# Minibinder substitutions against transcription factor E

The target is the HTH TFE/IIEalpha-type domain of transcription factor E from Halobacterium salinarum.

Target sequence: DDPVVQKYLHELVGPKGMPVAAAPPDGEVTDEELAERLGLELNDVRRALFILYENDLATYRRVRDEDSGWLTYLWTFQYENVP

Starting binder: PIDGLIPELERIFKEAKSPKELKESLVVFTFELGYTMEENAGDPKAVKKLRKVAKATIKRIDQVLAMNKKLGKKKAIRMLEILKKELEEFLENH

A model of the two together, with the target as the first chain:
Amino acid sequence: DDPVVQKYLHELVGPKGMPVAAAPPDGEVTDEELAERLGLELNDVRRALFILYENDLATYRRVRDEDSGWLTYLWTFQYENVP
Amino acid sequence: PIDGLIPELERIFKEAKSPKELKESLVVFTFELGYTMEENAGDPKAVKKLRKVAKATIKRIDQVLAMNKKLGKKKAIRMLEILKKELEEFLENH
Repeated sequence: DDPVVQKYLHELVGPKGMPVAAAPPDGEVTDEELAERLGLELNDVRRALFILYENDLATYRRVRDEDSGWLTYLWTFQYENVP
Repeated sequence: PIDGLIPELERIFKEAKSPKELKESLVVFTFELGYTMEENAGDPKAVKKLRKVAKATIKRIDQVLAMNKKLGKKKAIRMLEILKKELEEFLENH
């Protein structure tokens, strides 16, 4: 991929967040799915997602789980916004 | 485990080296808390402990919100307000 984009992402999310940033899935994904797929700790994934969100590179929608009543966050990567 | 959550929250605030790190760590902690609340909503002993954690976390979110409003961090403010609201709903419903 573009070296300038990779450097930018690395500076944003750090070495622990880079695996998350480097392999965006198509469509919506939970933090748990990403952590499982990438073999990463869940909190490292969550930190990377938040950083990407703050920089307009990820967004989420909230879905209330009818069984539990709690909100599930479905993340989408928005790399069209990379400067 | 639930018993480690308040010590972890306190550690985040003690050890954060920047407002950015503090904000990031608090957001991550609060996601973990919400998940733990979902898993344990049916256990009254767990709920009692989690209510204490929720109250402590809301107080800390308010501190970080004040900092981010001064810095104009609109997306962080929005996320923190959403997370705070979810904690408040937990307290109202449990």

Nothing here is measured in an assay; all structures and effects on binding are model predictions.

## Phe31→Trp

Phe31→Trp is computed to be unfavorable, so the starting binder remains the parent sequence. On binder helix 2, Phe31 rests against target Arg46 and Tyr73. Tryptophan keeps Arg46 but trades Tyr73 for Phe50 and Trp75, suggesting that the larger ring cannot sit in the same place.

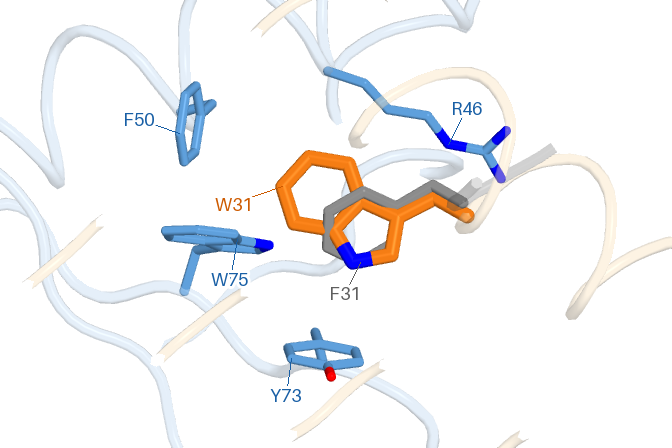
Phe31→Trp, with the old side chain gray, the new one orange, and target Arg46, Phe50, Tyr73 and Trp75 blue. Only one of the repeated predictions is pictured each time, with dashes for its possible hydrogen bonds; a bond that most other predictions lack is treated as absent in the text.

## Lys23→Thr/Met79→Phe

With Lys23→Thr/Met79→Phe, predicted affinity rises, and this variant becomes the parent sequence. On binder helix 4, Phe79 keeps methionine's contacts with target Phe50, Tyr53 and Tyr60 and adds Tyr73 and Trp75. Binder Thr23 still touches target Phe50 but gives up a salt bridge to Glu54. Fuller packing in the aromatic cluster may help, though neither substitution is isolated.

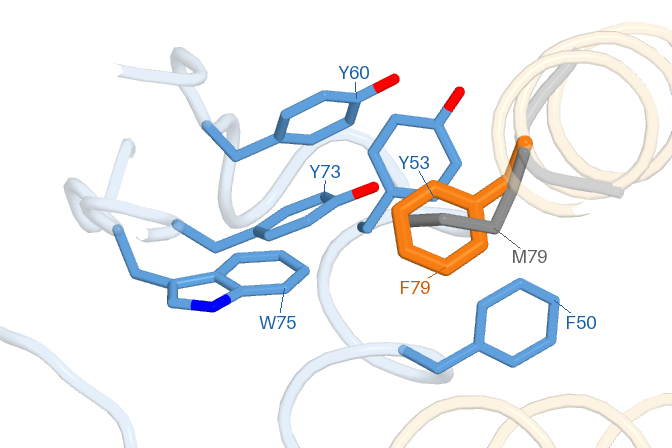
Met79→Phe among target Phe50, Tyr53, Tyr60, Tyr73 and Trp75.

## Phe79→Ile

The calculation strongly disfavors Phe79→Ile, and it is dropped. Isoleucine meets target Phe50, Tyr53 and Tyr60 but loses Tyr73 and Trp75. A short, β-branched side chain probably reaches too little of this cluster.

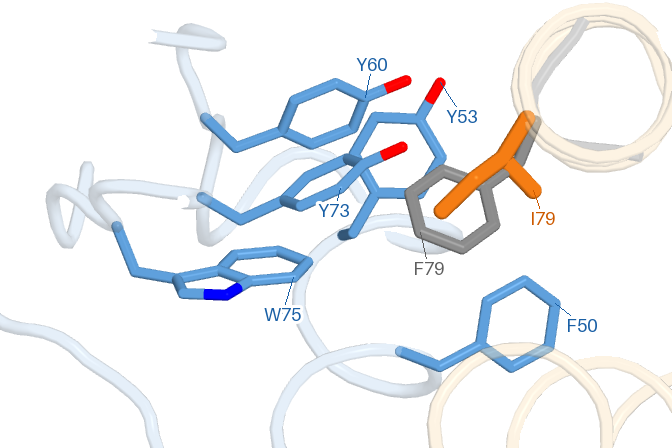
Phe79→Ile among target Phe50, Tyr53, Tyr60, Tyr73 and Trp75.

## Lys75→Leu

Lys75→Leu is predicted to be harmful, so lysine stays. From binder helix 4, its amine forms a salt bridge with target Asp56 and a hydrogen bond to the Tyr53 backbone. Leucine preserves the packing against target Tyr53 and Glu54 but can make neither bond, which likely explains the cost.

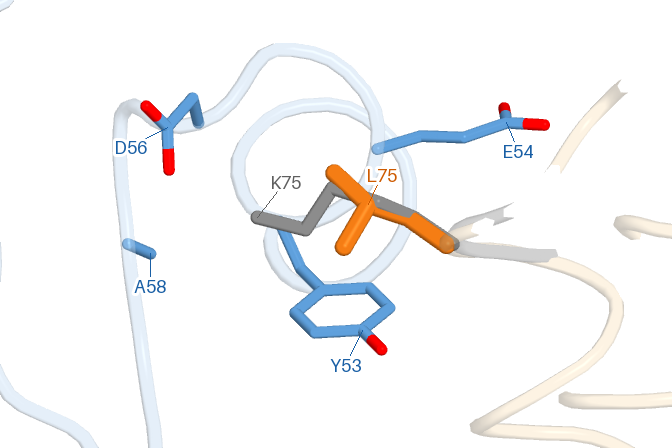
Lys75→Leu beside target Tyr53, Glu54, Asp56 and Ala58.

## Ser25→Asn/Phe31→Leu

Predicted affinity is about unchanged by Ser25→Asn/Phe31→Leu, and the parent sequence is kept. Binder Asn25 takes over serine's hydrogen bond to target Arg47, while Leu31 lies against target Arg46 and Tyr73 as phenylalanine does. An aromatic ring seems dispensable here.

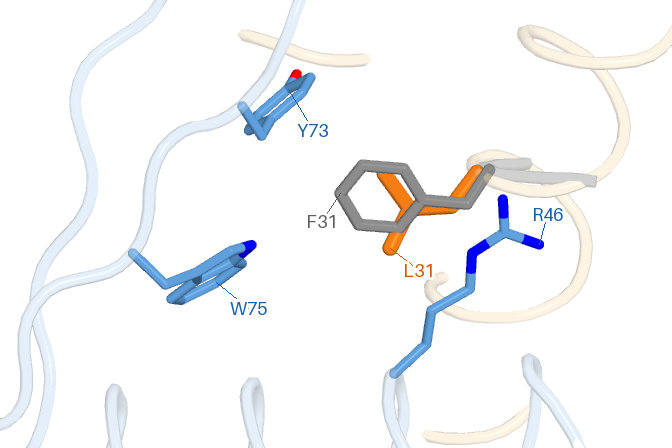
Phe31→Leu beside target Arg46, Tyr73 and Trp75.

## Glu89→Leu/Phe90→Trp

Predicted affinity falls with Glu89→Leu/Phe90→Trp, and neither is retained. Near the end of binder helix 4, Leu89 loses the salt bridge to target Arg64, and Trp90 exchanges packing on target Trp70 for a hydrogen bond to the Ser68 backbone. Either loss could be responsible.

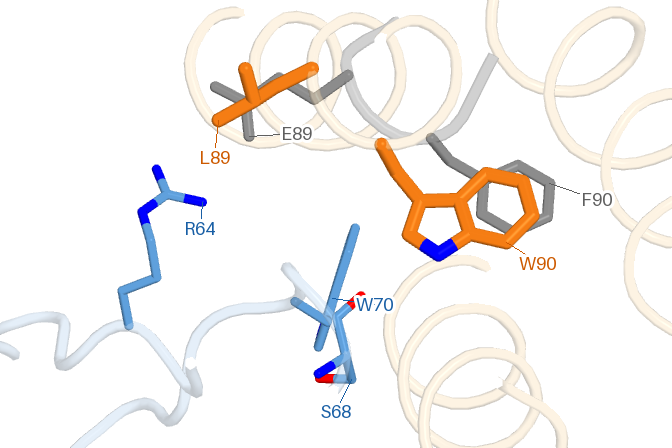
Glu89→Leu/Phe90→Trp near target Arg64, Ser68 and Trp70.

## Thr23→Phe/Val28→Trp/Phe79→Leu

Thr23→Phe/Val28→Trp/Phe79→Leu is computed to be highly unfavorable and is discarded. In the parent sequence, Thr23 touches target Phe50, Val28 sits against target Asn43, Arg46 and Arg47, and Phe79 occupies the aromatic cluster. The variant cannot be placed reliably on the target, so crowding by the new rings is only a guess.

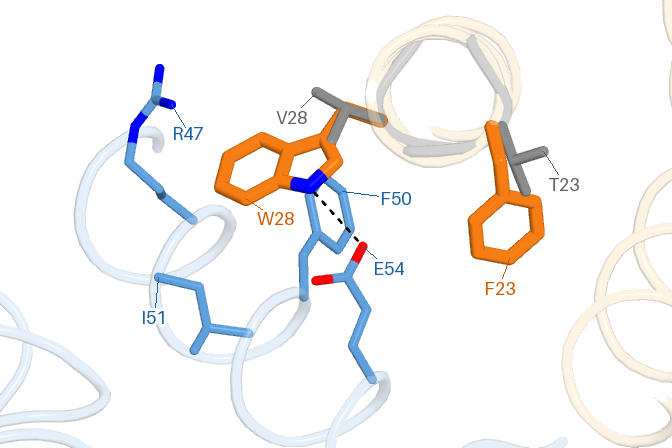
Thr23→Phe and Val28→Trp near target Arg47, Phe50, Ile51 and Glu54, with the old binder laid onto the new pose.

## Ser25→Asn/Val28→Leu/Phe31→Leu

Ser25→Asn/Val28→Leu/Phe31→Leu sharply lowers predicted affinity and is set aside. The substitutions at binder positions 25 and 31 are about neutral together, which points to Leu28 in this combination. It keeps target Arg46 and Arg47 but loses Asn43, perhaps because it is too long to fit closely against the target helix.

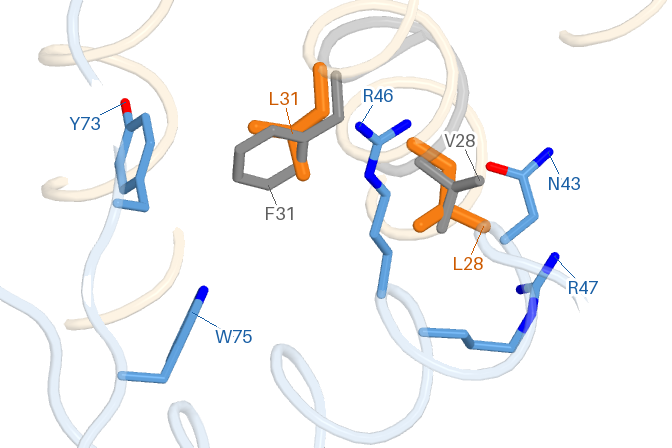
Val28→Leu and Phe31→Leu facing target Asn43, Arg46, Arg47, Tyr73 and Trp75.

## Glu38→Lys/Ile82→Asp

Glu38→Lys/Ile82→Asp is disfavored by the calculation, leaving the parent sequence in place. Binder Lys38 leans on target Trp70, as glutamate does. Binder Asp82 keeps isoleucine's neighbors, adding a hydrogen bond to target Tyr60 and a salt bridge to Arg62. These contacts do not explain the decline, although partly burying a carboxylate can cost more than its bonds repay.

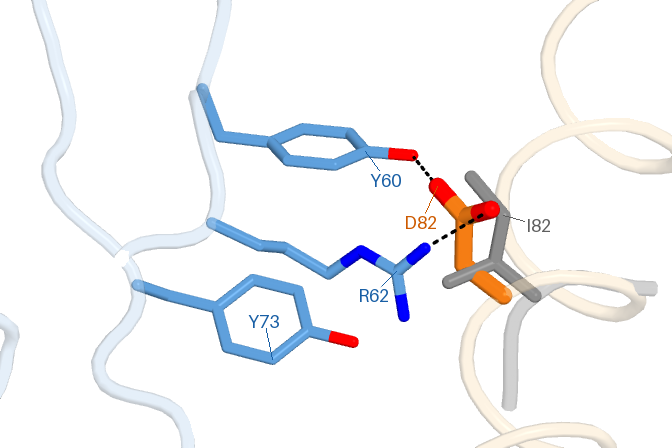
Ile82→Asp beside target Tyr60, Arg62 and Tyr73.

## Val27→Leu/Glu38→Val/His94→Phe

Val27→Leu/Glu38→Val/His94→Phe is predicted to be very harmful and is not kept. Binder Leu27 still meets target Phe50, Val38 touches target Ser68 as well as Trp70, and Phe94 leaves that tryptophan for the serine. Binder Thr23 and Glu24 both lose target Phe50, and Glu24 loses its salt bridge to target Arg47. Helix 2 may have shifted, but no single substitution can be blamed.

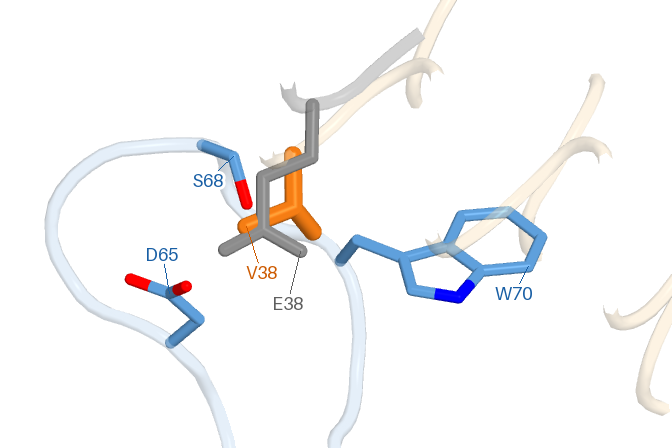
Glu38→Val near target Asp65, Ser68 and Trp70.

## Thr23→Tyr

Predicted affinity falls steeply with Thr23→Tyr, so threonine stays. The model finds no dependable binding arrangement from which to read new contacts. Threonine and flexible lysine both fit beside target Phe50, so a bulky, rigid ring may simply lack room.

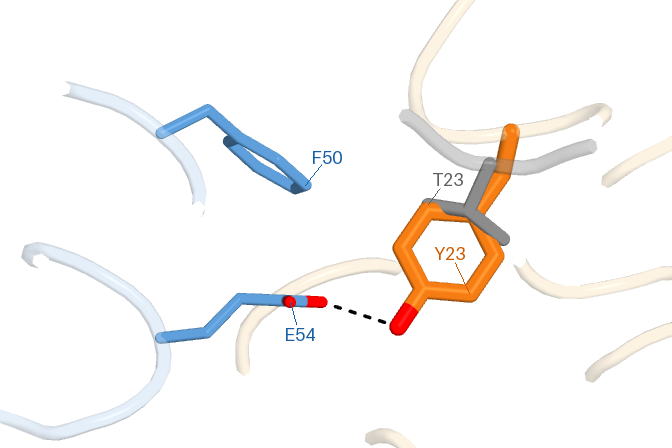
Thr23→Tyr beside target Phe50 and Glu54.

## Glu38→Lys

On its own, Glu38→Lys is predicted to be helpful and enters the parent sequence. Both side chains lie against target Trp70, so direct contacts do not explain the gain. Charge may contribute, since binder Glu38 approaches target Asp65 in several models. The result also implicates Ile82→Asp in the decline of the earlier pair.

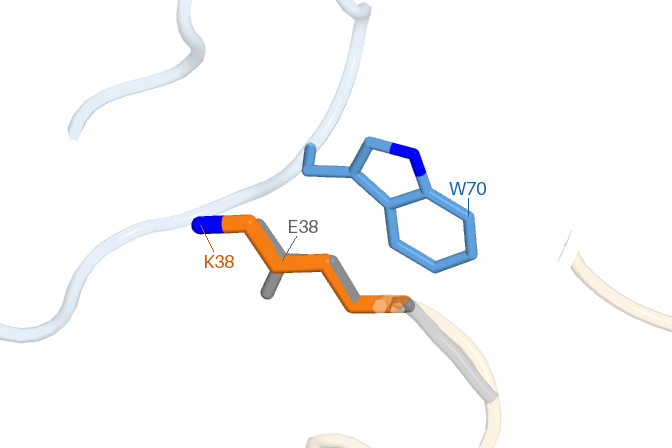
Glu38→Lys beside target Trp70.

## Ser25→Gln/Ala41→Ile/Glu89→Asp

The calculation disfavors Ser25→Gln/Ala41→Ile/Glu89→Asp, and the parent sequence stands. Binder Gln25 loses the hydrogen bond to target Arg47, and the shorter Asp89 no longer pairs with target Arg64. In a binder loop, Ile41 gives up alanine's contact with target Trp70, as binder Lys38, Phe90 and His94 also leave that ring. The effects cannot be separated.

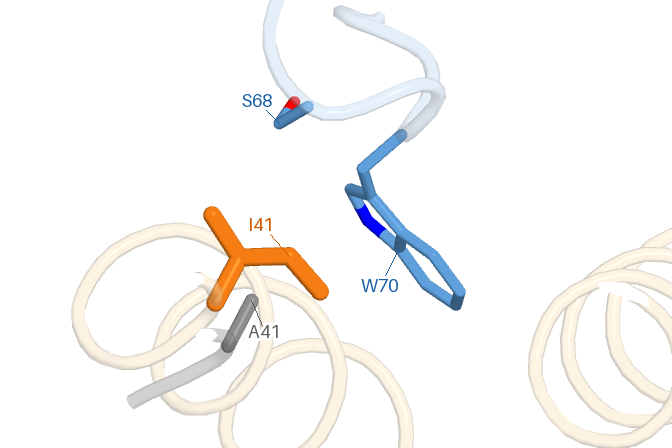
Ala41→Ile near target Ser68 and Trp70.

## Lys75→Phe/Arg78→Val

Lys75→Phe/Arg78→Val is computed to be strongly unfavorable and is dropped. Binder Phe75 contacts target Tyr53, Glu54 and Asp56 but, like leucine, lacks the amine for the salt bridge and side-chain hydrogen bond. Binder position 78 only grazes the target before and after, though its substitution may still contribute. Contacts with target Trp70 are also lost.

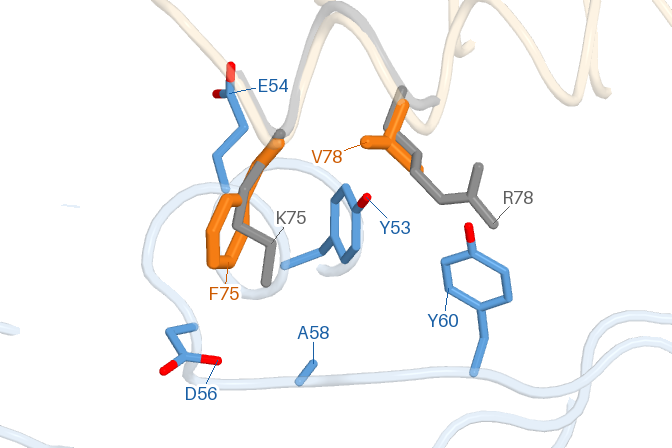
Lys75→Phe/Arg78→Val near target Tyr53, Glu54, Asp56 and Tyr60.

## Ser25→Asp/Glu32→Trp/Phe79→Tyr

With Ser25→Asp/Glu32→Trp/Phe79→Tyr, predicted affinity falls far below that of the parent sequence, which is retained. The substitutions alter a hydrogen-bond partner of target Arg47, add bulk near target Asn43 and Arg46, and put a hydroxyl on the ring facing the aromatic cluster. The modelled complex is too uncertain to show which matters.

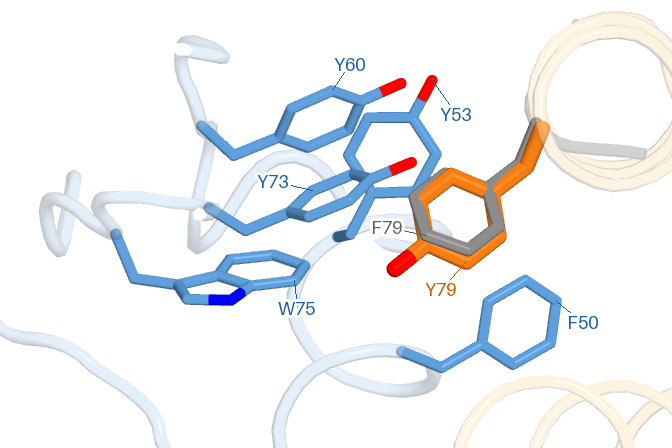
Phe79→Tyr with target Phe50, Tyr53, Tyr60, Tyr73 and Trp75.

## Tyr35→Lys/Phe79→Met/Ile82→Asp

Tyr35→Lys/Phe79→Met/Ile82→Asp is favored by the calculation and becomes the parent sequence. Where binder Tyr35 only brushes the surface, lysine forms a salt bridge with target Glu32 and rests on Leu42. Flexible binder Met79 keeps the target's aromatic cluster apart from Tyr73, and binder Asp82 again bonds to target Tyr60 and Arg62. The new charge pairs may help, but none is isolated, and Asp82 is disfavored in the earlier background containing Phe79.

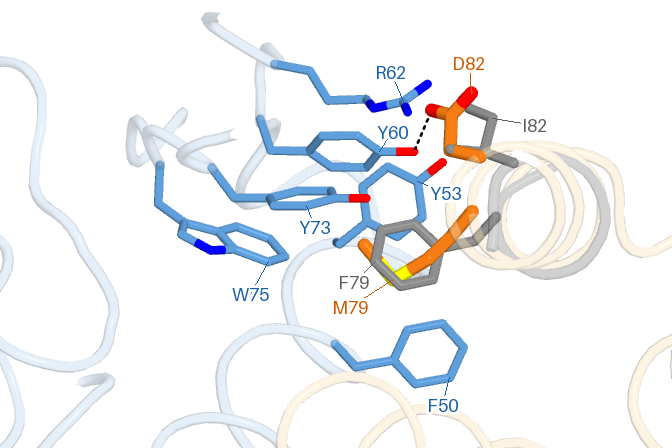
Phe79→Met and Ile82→Asp among target Phe50, Tyr53, Tyr60, Arg62, Tyr73 and Trp75.

## Lys35→Glu/Glu86→Ile

Lys35→Glu/Glu86→Ile is predicted to be harmless but brings no clear gain and is not adopted. Binder Glu35 replaces the salt bridge to target Glu32 with a like-charge approach. Binder Ile86 keeps target Leu71 and swaps a hydrogen bond to Tyr73 for nonpolar contact. Either the substitutions offset each other or that salt bridge matters little.

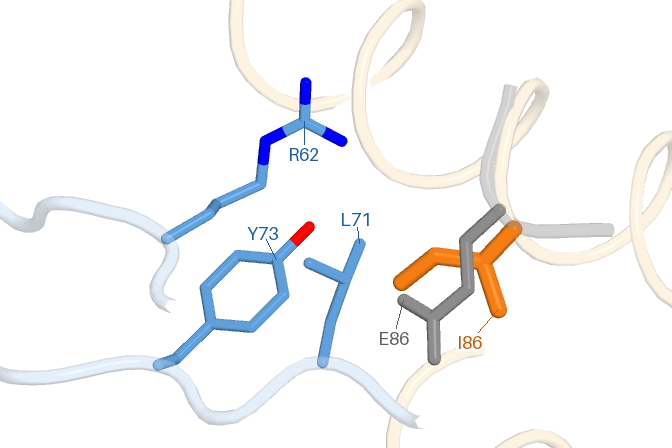
Glu86→Ile beside target Arg62, Leu71 and Tyr73.

## Glu86→Val

Glu86→Val leaves predicted affinity about level, and glutamate stays. Valine loses the hydrogen bond to target Tyr73 and only skims that ring, Arg62 and Leu71. The glutamate's contacts therefore seem to add little.

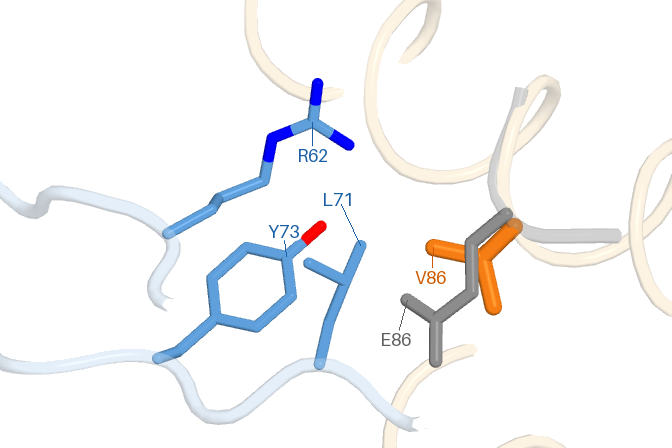
Glu86→Val beside target Arg62, Leu71 and Tyr73.

## Lys23→Thr/Tyr35→Lys/Glu38→Lys/Ile82→Asp

The best design overall carries these substitutions relative to the start, with position 79 back at methionine. Its predicted affinity is far higher than the starting binder's, and its interface is modelled with confidence.

Final binder: PIDGLIPELERIFKEAKSPKELTESLVVFTFELGKTMKENAGDPKAVKKLRKVAKATIKRIDQVLAMNKKLGKKKAIRMLEDLKKELEEFLENH

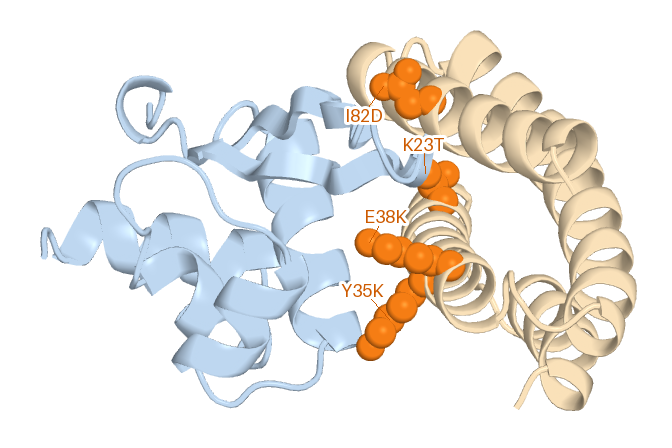
The final complex, with the target pale blue, the binder pale orange and side chains that differ from the start as orange spheres.

The predictions favor an interface carried by binder helices 2 and 4. On helix 4, they favor phenylalanine or methionine at 79 for the target's aromatic cluster, and lysine at 75 for target Asp56 and the Tyr53 backbone. Binder Glu89, paired with target Arg64, appears worth keeping, though it is changed only in combinations. Aspartate at binder position 82 depends on context, and position 86 is tolerant.

On helix 2, the favored designs have compact residues at 23, 27 and 28 against the target helix bearing Arg47 and Phe50, a small hydrogen-bonding residue at 25, and phenylalanine at 31, where leucine also seems acceptable. Lysine is favored at binder position 38, beside target Trp70, with weaker support for lysine at 35. In the binder, the predictions argue against large rings at 23, extra bulk at 28, tryptophan at 31, hydrophobic replacements for Lys75 and isoleucine at 79.